# Nanobody variants against a bacterial DUF4242 domain-containing protein

Target sequence: MYIVVEHTITNPDVFFGLASRVAEAPSGINALQFFPSVSKDRAVCLWEAKSIDALKGFLEHLTAQSSRNTYYTVDSTKAMGLPSKKSAA

Starting nanobody, numbered sequentially along the chain: QVQLQESGGGLVQAGGSLRLSCAASGTLINVFLMGWYRQAPGKERELVAGIIGDDMTIYADSVKGRFTISRDNAKNTVYLQMNSLKPEDTAVYYCAVLFFSYGGSRRLLLYWGQGTQVTVSS

Predicted starting complex, target first:
Amino acid sequence: MYIVVEHTITNPDVFFGLASRVAEAPSGINALQFFPSVSKDRAVCLWEAKSIDALKGFLEHLTAQSSRNTYYTVDSTKAMGLPSKKSAA
Amino acid sequence: QVQLQESGGGLVQAGGSLRLSCAASGTLINVFLMGWYRQAPGKERELVAGIIGDDMTIYADSVKGRFTISRDNAKNTVYLQMNSLKPEDTAVYYCAVLFFSYGGSRRLLLYWGQGTQVTVSS
């Protein structure tokens, strides 16, 4: 399922420095899109995961010192612009 | 696949400068972050500096004001200018690239260079 995570960023350098740790996410937890604000105090992410609980289990500990997060499941039947299954070259 | 080659490390006296280069080979599509990490003996690898997108830069607090990251997109090369070097900057410096792979997994993939040694003598 697709999940949107809304970050309120309290420490931008710590938050963005976690990118290497995101690459170590468990199998089936995938970051798809990342939309940080110009002011670096907010970001919106699109994730693919089995459930919100699985994604929270990975993200809440990781981001505890740098952001506050809210989560919702995407209605993929009404969403526009979701990533394709394959990247076209 | 993507390969990263660091260069520019070496031995330098405290207060000196070095410029690291990281050349990426292979096809880089949908790059999320290019940057530098370092690992001192007995310590974990830590972020030094990174570029997200075209112009967002991030720095570890320990290097702010002394180090500058830049990128040459035409050459797929990222640079780290390190000024006012201190003995505590002694580490192996690793280039890193994070990008989306849109294959079956759609994962954020992390590639590391082989590392380049920076040694700052007092």
């Amino acid at each position: 399922m697709y999940i949107v995570v809304e970050h309120t960023i309290t420490n931008p350098d710590v938050f963005f420095g976690l990118a290497s740790r995101v690459a170590e996410a468990p199998s089936g937890i995938n970051a798809l899109q990342f939309f940080p604000s110009v002011s670096k105090d907010r970001a919106v992410c699109l994730w693919e995961a089995k459930s919100i609980d699985a994604l929270k289990g990975f993200l809440e500990h990781l981001t505890a010192q740098s952001s506050r997060n809210t989560y919702y499941t995407v209605d993929s039947t009404k969403a526009m612009g979701l990533p394709s299954k394959k990247s076209a070259a | 696949q993507v390969q990263l080659q660091e260069s520019g490390g070496g031995l330098v006296q405290a207060g000196g400068s070095l410029r690291l280069s990281c050349a990426a080979s292979g096809t880089l599509i949908n790059v999320f972050l290019m940057g530098w990490y370092r690992q001192a003996p007995g310590k974990e690898r830590e972020l030094v500096a990174g570029i997200i997108g075209d112009d967002m830069t991030i720095y570890a607090d320990s290097v702010k004001g002394r180090f500058t990251i830049s990128r040459d997109n035409a050459k797929n090369t990222v640079y780290l200018q390190m000024n006012s070097l201190k003995p505590e900057d002694t580490a192996v410096y690793y280039c890193a690239v994070l990008f989306f792979s849109y294959g079956g997994s759609r994962r954020l993939l992390l590639y590391w260079g082989q590392g380049t040694q920076v040694t700052v003598s007092s």

All structures were predictions, and whether a change strengthened, weakened or preserved binding was computed rather than measured.

## CDR1 and neighbouring loop contacts

The nanobody changes F32S (CDR1), Y59R (CDR2) and L108K (CDR3) together gave much weaker predicted binding than the starting design. F32 had packed against target A19 and F34, and L108 against target V22, while Y59 only grazed target D13. No reliable complex emerged, perhaps because two hydrophobic contacts became polar.

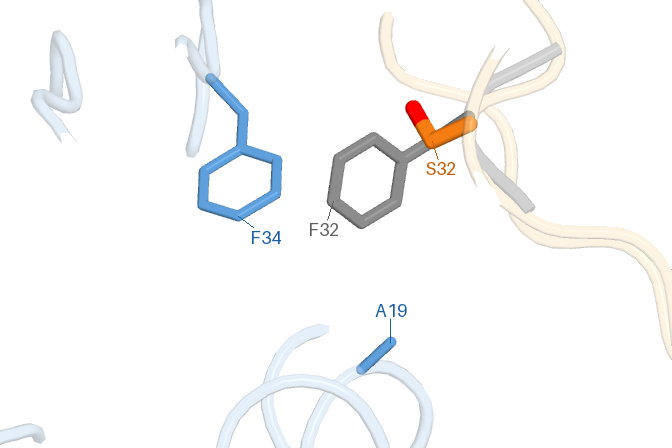
F32S overlaid on the earlier pose near target A19 and F34, with the old side chain gray, the new one orange and target residues blue. Here and below, any dashes link polar atoms that lie close in one sampled model; a bond that most other predictions lack is treated as absent in the text.

In the F32W/L33D mutant, modelled recognition was far poorer than in the running best, still the starting design. Tryptophan may have been too large for the space beside target A19 and F34. Alternatively, a charge at 33, where leucine had skirted target F16 and A19, may have been unwelcome.

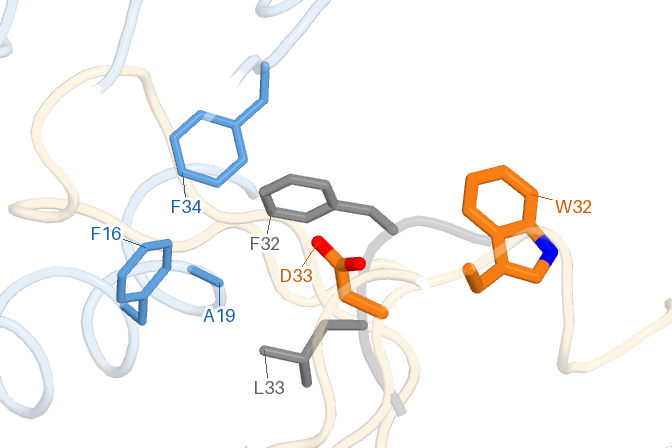
F32W and L33D overlaid on the earlier pose near target F16, A19 and F34.

## CDR2 and CDR3

With I52V in CDR2, the binder was expected to bind better, and this mutant became the running best. Valine, one carbon smaller, still rested against target F16, but the pose shifted: binder R107 gained packing on target L32, while binder R106 lost target P83. The smaller side chain may have let the nanobody settle more favorably.

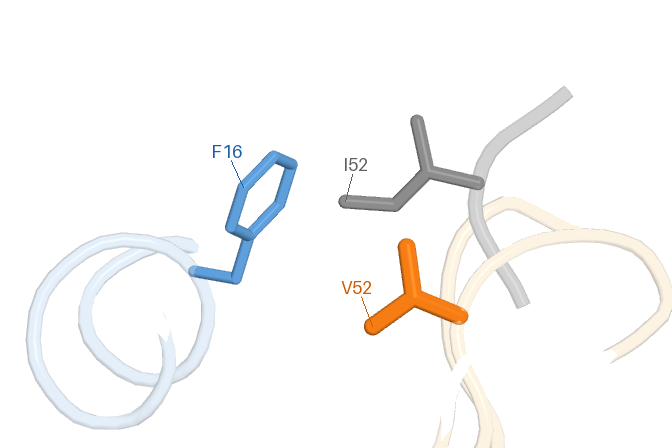
I52V beside target F16.

Computed against the running best, the CDR3 changes L98F, Y102S and G103F were strongly negative for binding. Only L98 had made a steady contact, with target A19. The mutant could not be placed with confidence; crowding at 98 or lost glycine flexibility at 103 could have been responsible.

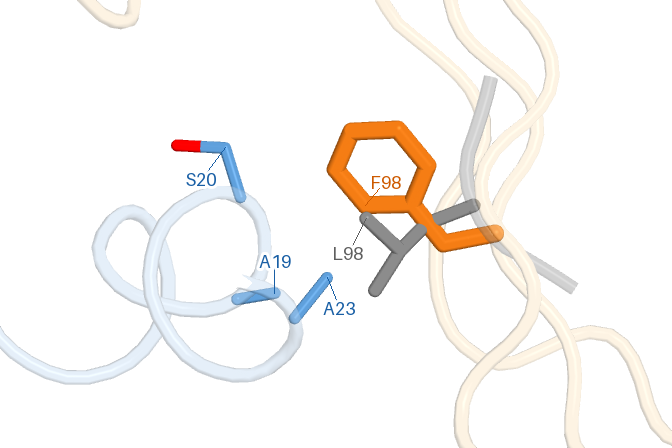
L98F near target A19, S20 and A23.

For S105Y with R106P, the prediction was essentially unchanged binding, and the pair was set aside. Serine had only brushed target N30, whereas tyrosine hydrogen-bonded to target Y2 and E48 and lay against L32, E48 and P83–K85. Proline packed on target L32 and P83 but gave up arginine's hydrogen bonds to the target backbone at A23 and A25. Binder R107 also left target L32, so gains and losses may have cancelled.

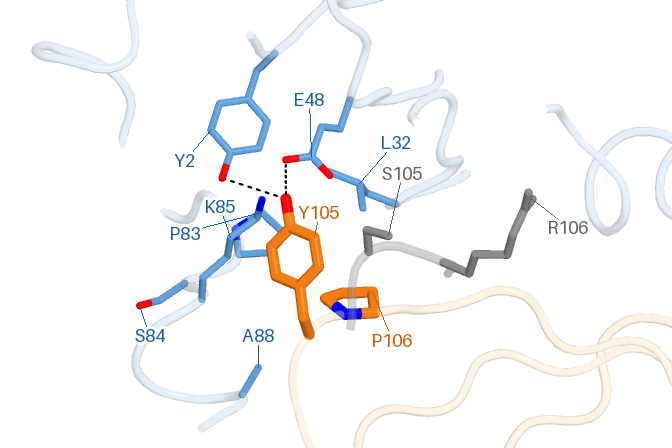
S105Y and R106P near target Y2, L32, E48 and P83–K85, with the old binder overlaid on the new pose.

## Contacts around target F16–E24

In the F32M mutant, predicted recognition fell far below that of the running best, and no dependable pose was found. Phenylalanine had bridged target F16, A19 and F34. Methionine is also hydrophobic, so this single change suggested that the flat, rigid ring mattered.

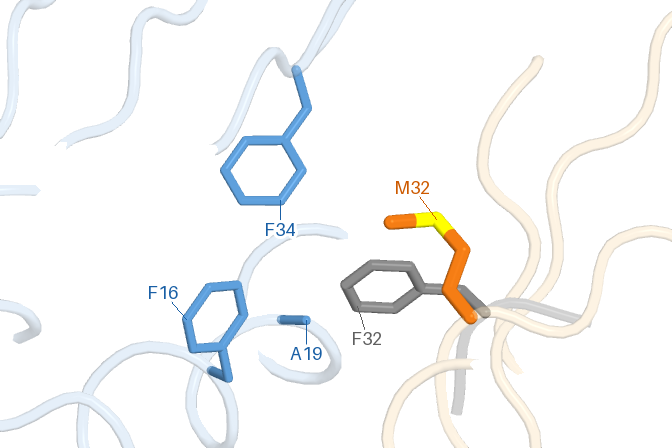
F32M near target F16, A19 and F34.

With I58V and L110F in place, the binder was expected to bind much worse. I58 in CDR2 had covered target D13 and F16, and L110 in CDR3 had lain along target S20, A23 and E24. Shortening the first could have left a gap, and enlarging the second could have crowded the target helix.

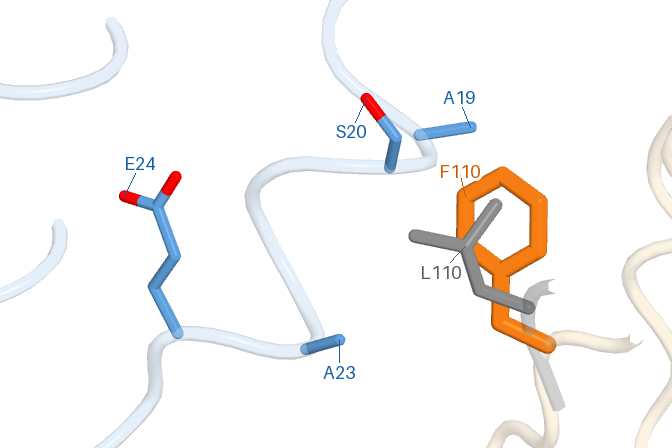
L110F near target A19, S20, A23 and E24.

The computed outcome of L33V, Y102W and L108F was also sharply negative. L33 had hardly reached target F16 and Y102 had no stable partner, but L108 had nestled against target V22 and A23. A ring may have fitted poorly there, although the modelled complex was too uncertain to show it.

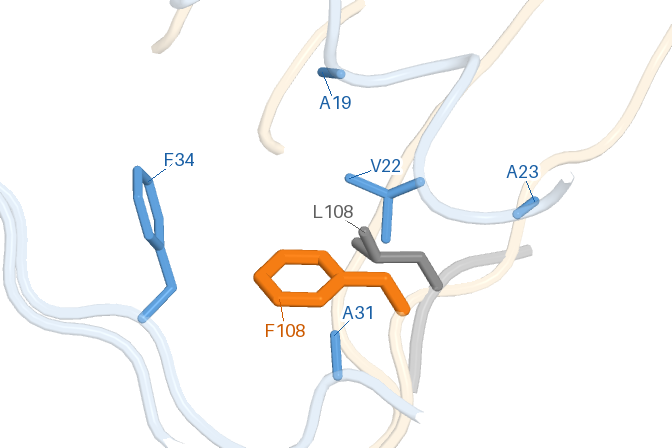
L108F near target A19, V22, A23, A31 and F34.

## CDR2 and the CDR3 tip

Y59G with S105V gave weaker predicted binding. Glycine kept the backbone hydrogen bond from 59 to target D13, and valine merely exchanged a glancing contact with target N30 for others with L32 and K86. These contacts did not explain the decline.

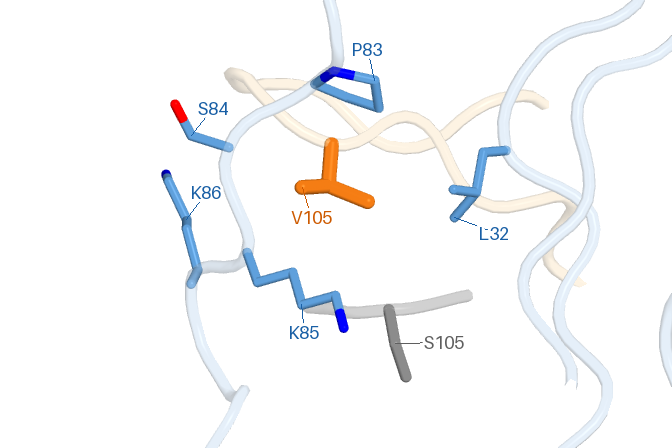
S105V near target L32 and P83–K86, with the old binder overlaid on the new pose.

In the F32W/I58F/G104D mutant, modelled recognition was far poorer than in the running best. Both residues enlarged here had touched target F16, so overpacking was a possible cause. G104 had lacked a steady contact, but aspartate could have altered the loop.

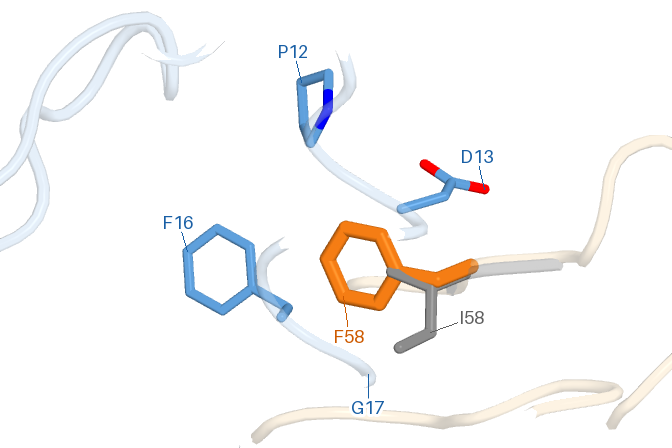
I58F overlaid on the earlier pose near target P12, D13, F16 and G17.

## CDR1 and the length of CDR3

With F32P and Y102V, expected binding dropped steeply and no credible pose remained. Proline removed the ring that met target F16, A19 and F34, and may have distorted CDR1. Y102 had no lasting contact to lose, though an indirect effect could not be excluded.

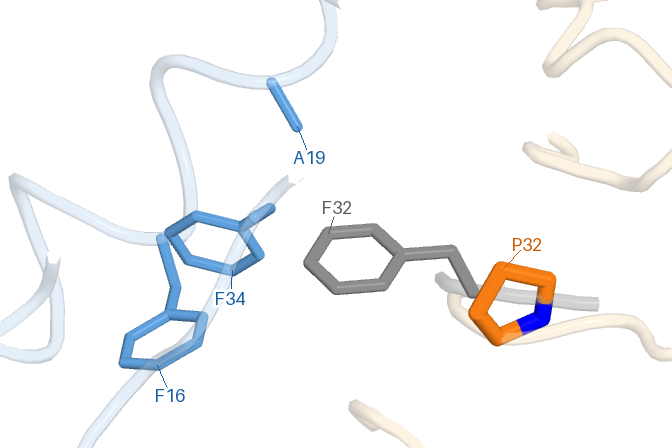
F32P overlaid on the earlier pose near target F16, A19 and F34.

Relative to the running best, L98K with R106M was computed to be far worse for binding. Lysine put a charge where leucine had met nonpolar target A19, and methionine could not make arginine's hydrogen bonds to the backbone of target A23 and A25. Either could have contributed.

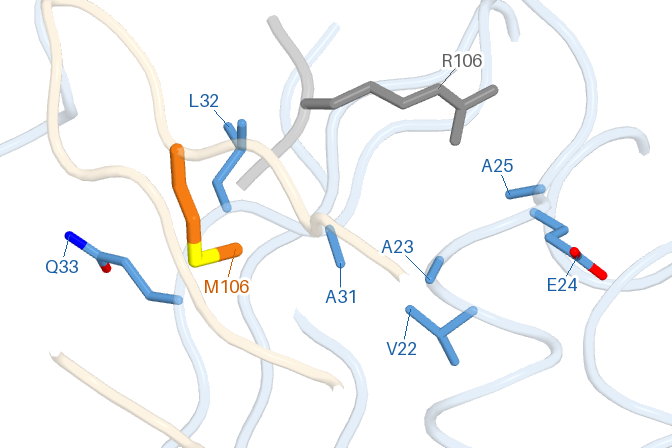
R106M overlaid on the earlier pose near target V22–A25 and A31–Q33.

F100W, S105Y and R106P together improved predicted binding, and all three entered the running best. F100 had made no steady contact, but the larger tryptophan reached target A31, L32 and F34. Y105 hydrogen-bonded to target Y2 and packed on L32, E48 and P83–K85, while P106 met L32 and P83. The R106 hydrogen bonds and the R107 packing were again lost. Since S105Y/R106P alone had been neutral, F100W appeared to supply the gain, at least alongside that pair.

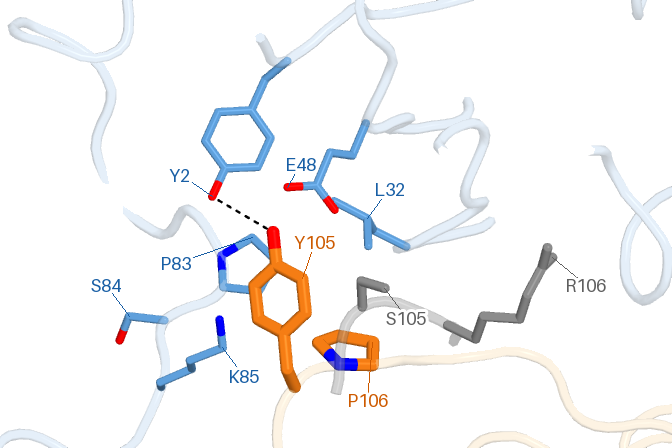
S105Y and R106P near target Y2, L32, E48 and P83–K85, with the old binder overlaid on the new pose.

In the F32L mutant, modelled recognition was poorer than in the new running best. Leucine retained target F34 but lost F16 and A19, and a new contact between binder W100 and target Q33 did not compensate. Leucine apparently could not span the same surface as the ring.

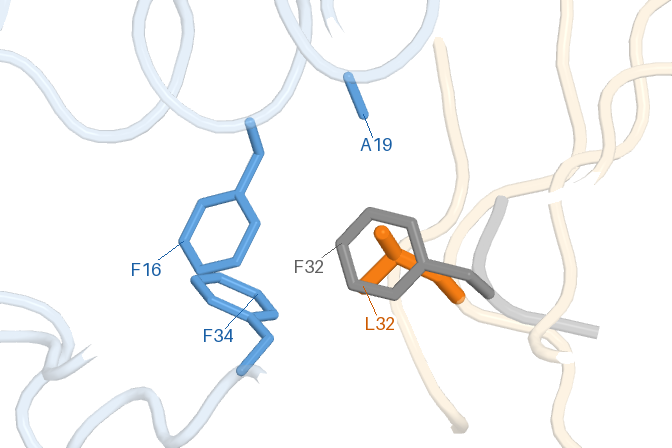
F32L near target F16, A19 and F34.

With F99R and L110I in CDR3, the binder was expected to bind better, and both changes were kept. Neither residue at 99 touched the target steadily, and isoleucine met the same target S20, A23 and E24 as leucine. The contacts revealed neither the reason nor which change helped.

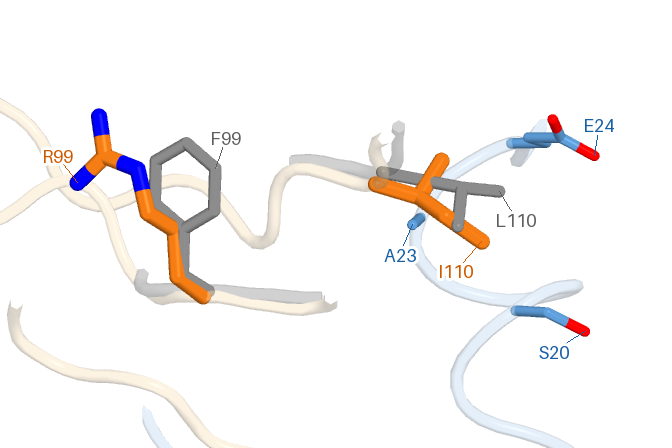
L110I and F99R, with target S20, A23 and E24.

Computed against that running best, L33Y, Y105S and L108I were strongly negative for binding and yielded no trustworthy pose. Serine removed the tyrosine's hydrogen bond to target E48 and its broad packing on L32, E48 and P83–K85. However, isoleucine also reshaped the contact with target A19, V22 and A23, and tyrosine added bulk at 33 near target F16, so the cause remained unresolved.

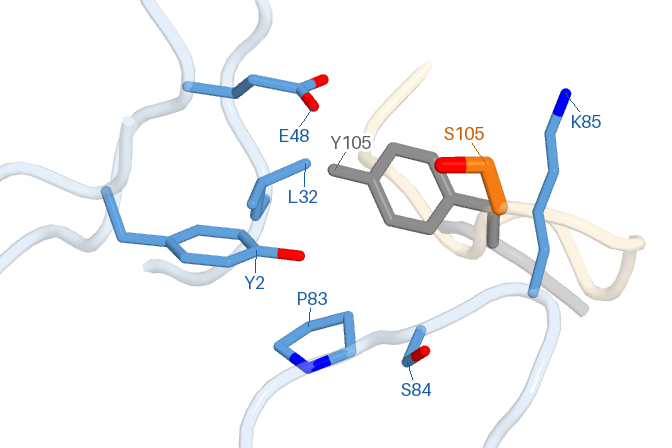
Y105S near target Y2, L32, E48 and P83–K85.

## The interface as a whole

The best design carried I52V, F99R, F100W, S105Y, R106P and L110I. It had a confidently modelled interface and far better predicted binding than the start.

Final sequence: QVQLQESGGGLVQAGGSLRLSCAASGTLINVFLMGWYRQAPGKERELVAGIVGDDMTIYADSVKGRFTISRDNAKNTVYLQMNSLKPEDTAVYYCAVLRWSYGGYPRLLIYWGQGTQVTVSS

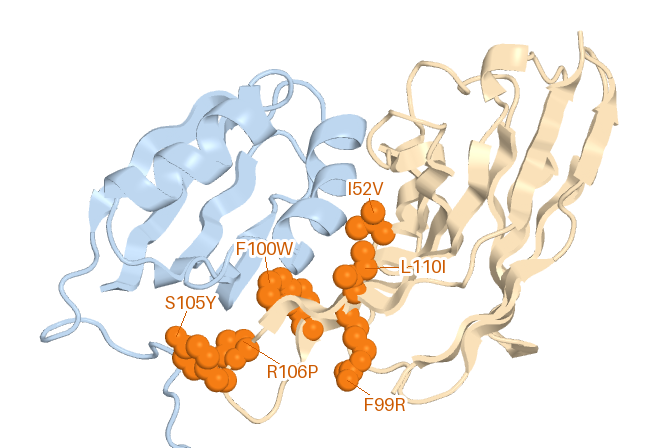
The final complex, with the target pale blue, the binder pale orange and the side chains that differ from the start as orange spheres.

The predictions favored close hydrophobic packing along the target's F16–E24 stretch, centred on phenylalanine at binder position 32, against target F16, A19 and F34. Around it, they favored valine at 52, with I58, L98, L108 and I110 as aliphatic contacts. They also favored tryptophan at 100 against target A31, L32 and F34, accompanied by Y105 and P106 reaching toward target P83.

Polar contacts complemented this packing in the final model. Binder K64 and E44 formed salt bridges with target D13 and R21, and binder Y59 (through its backbone), Y105, R107 and W112 hydrogen-bonded to target D13, E48, N30 and E24, respectively.

The clearest change to avoid was replacing F32, since every mutant that did so had weaker predicted binding. Charges or aromatic rings at 98 and 108, and rings at 58 and 110, also appeared unfavorable, although these were tested only alongside other changes.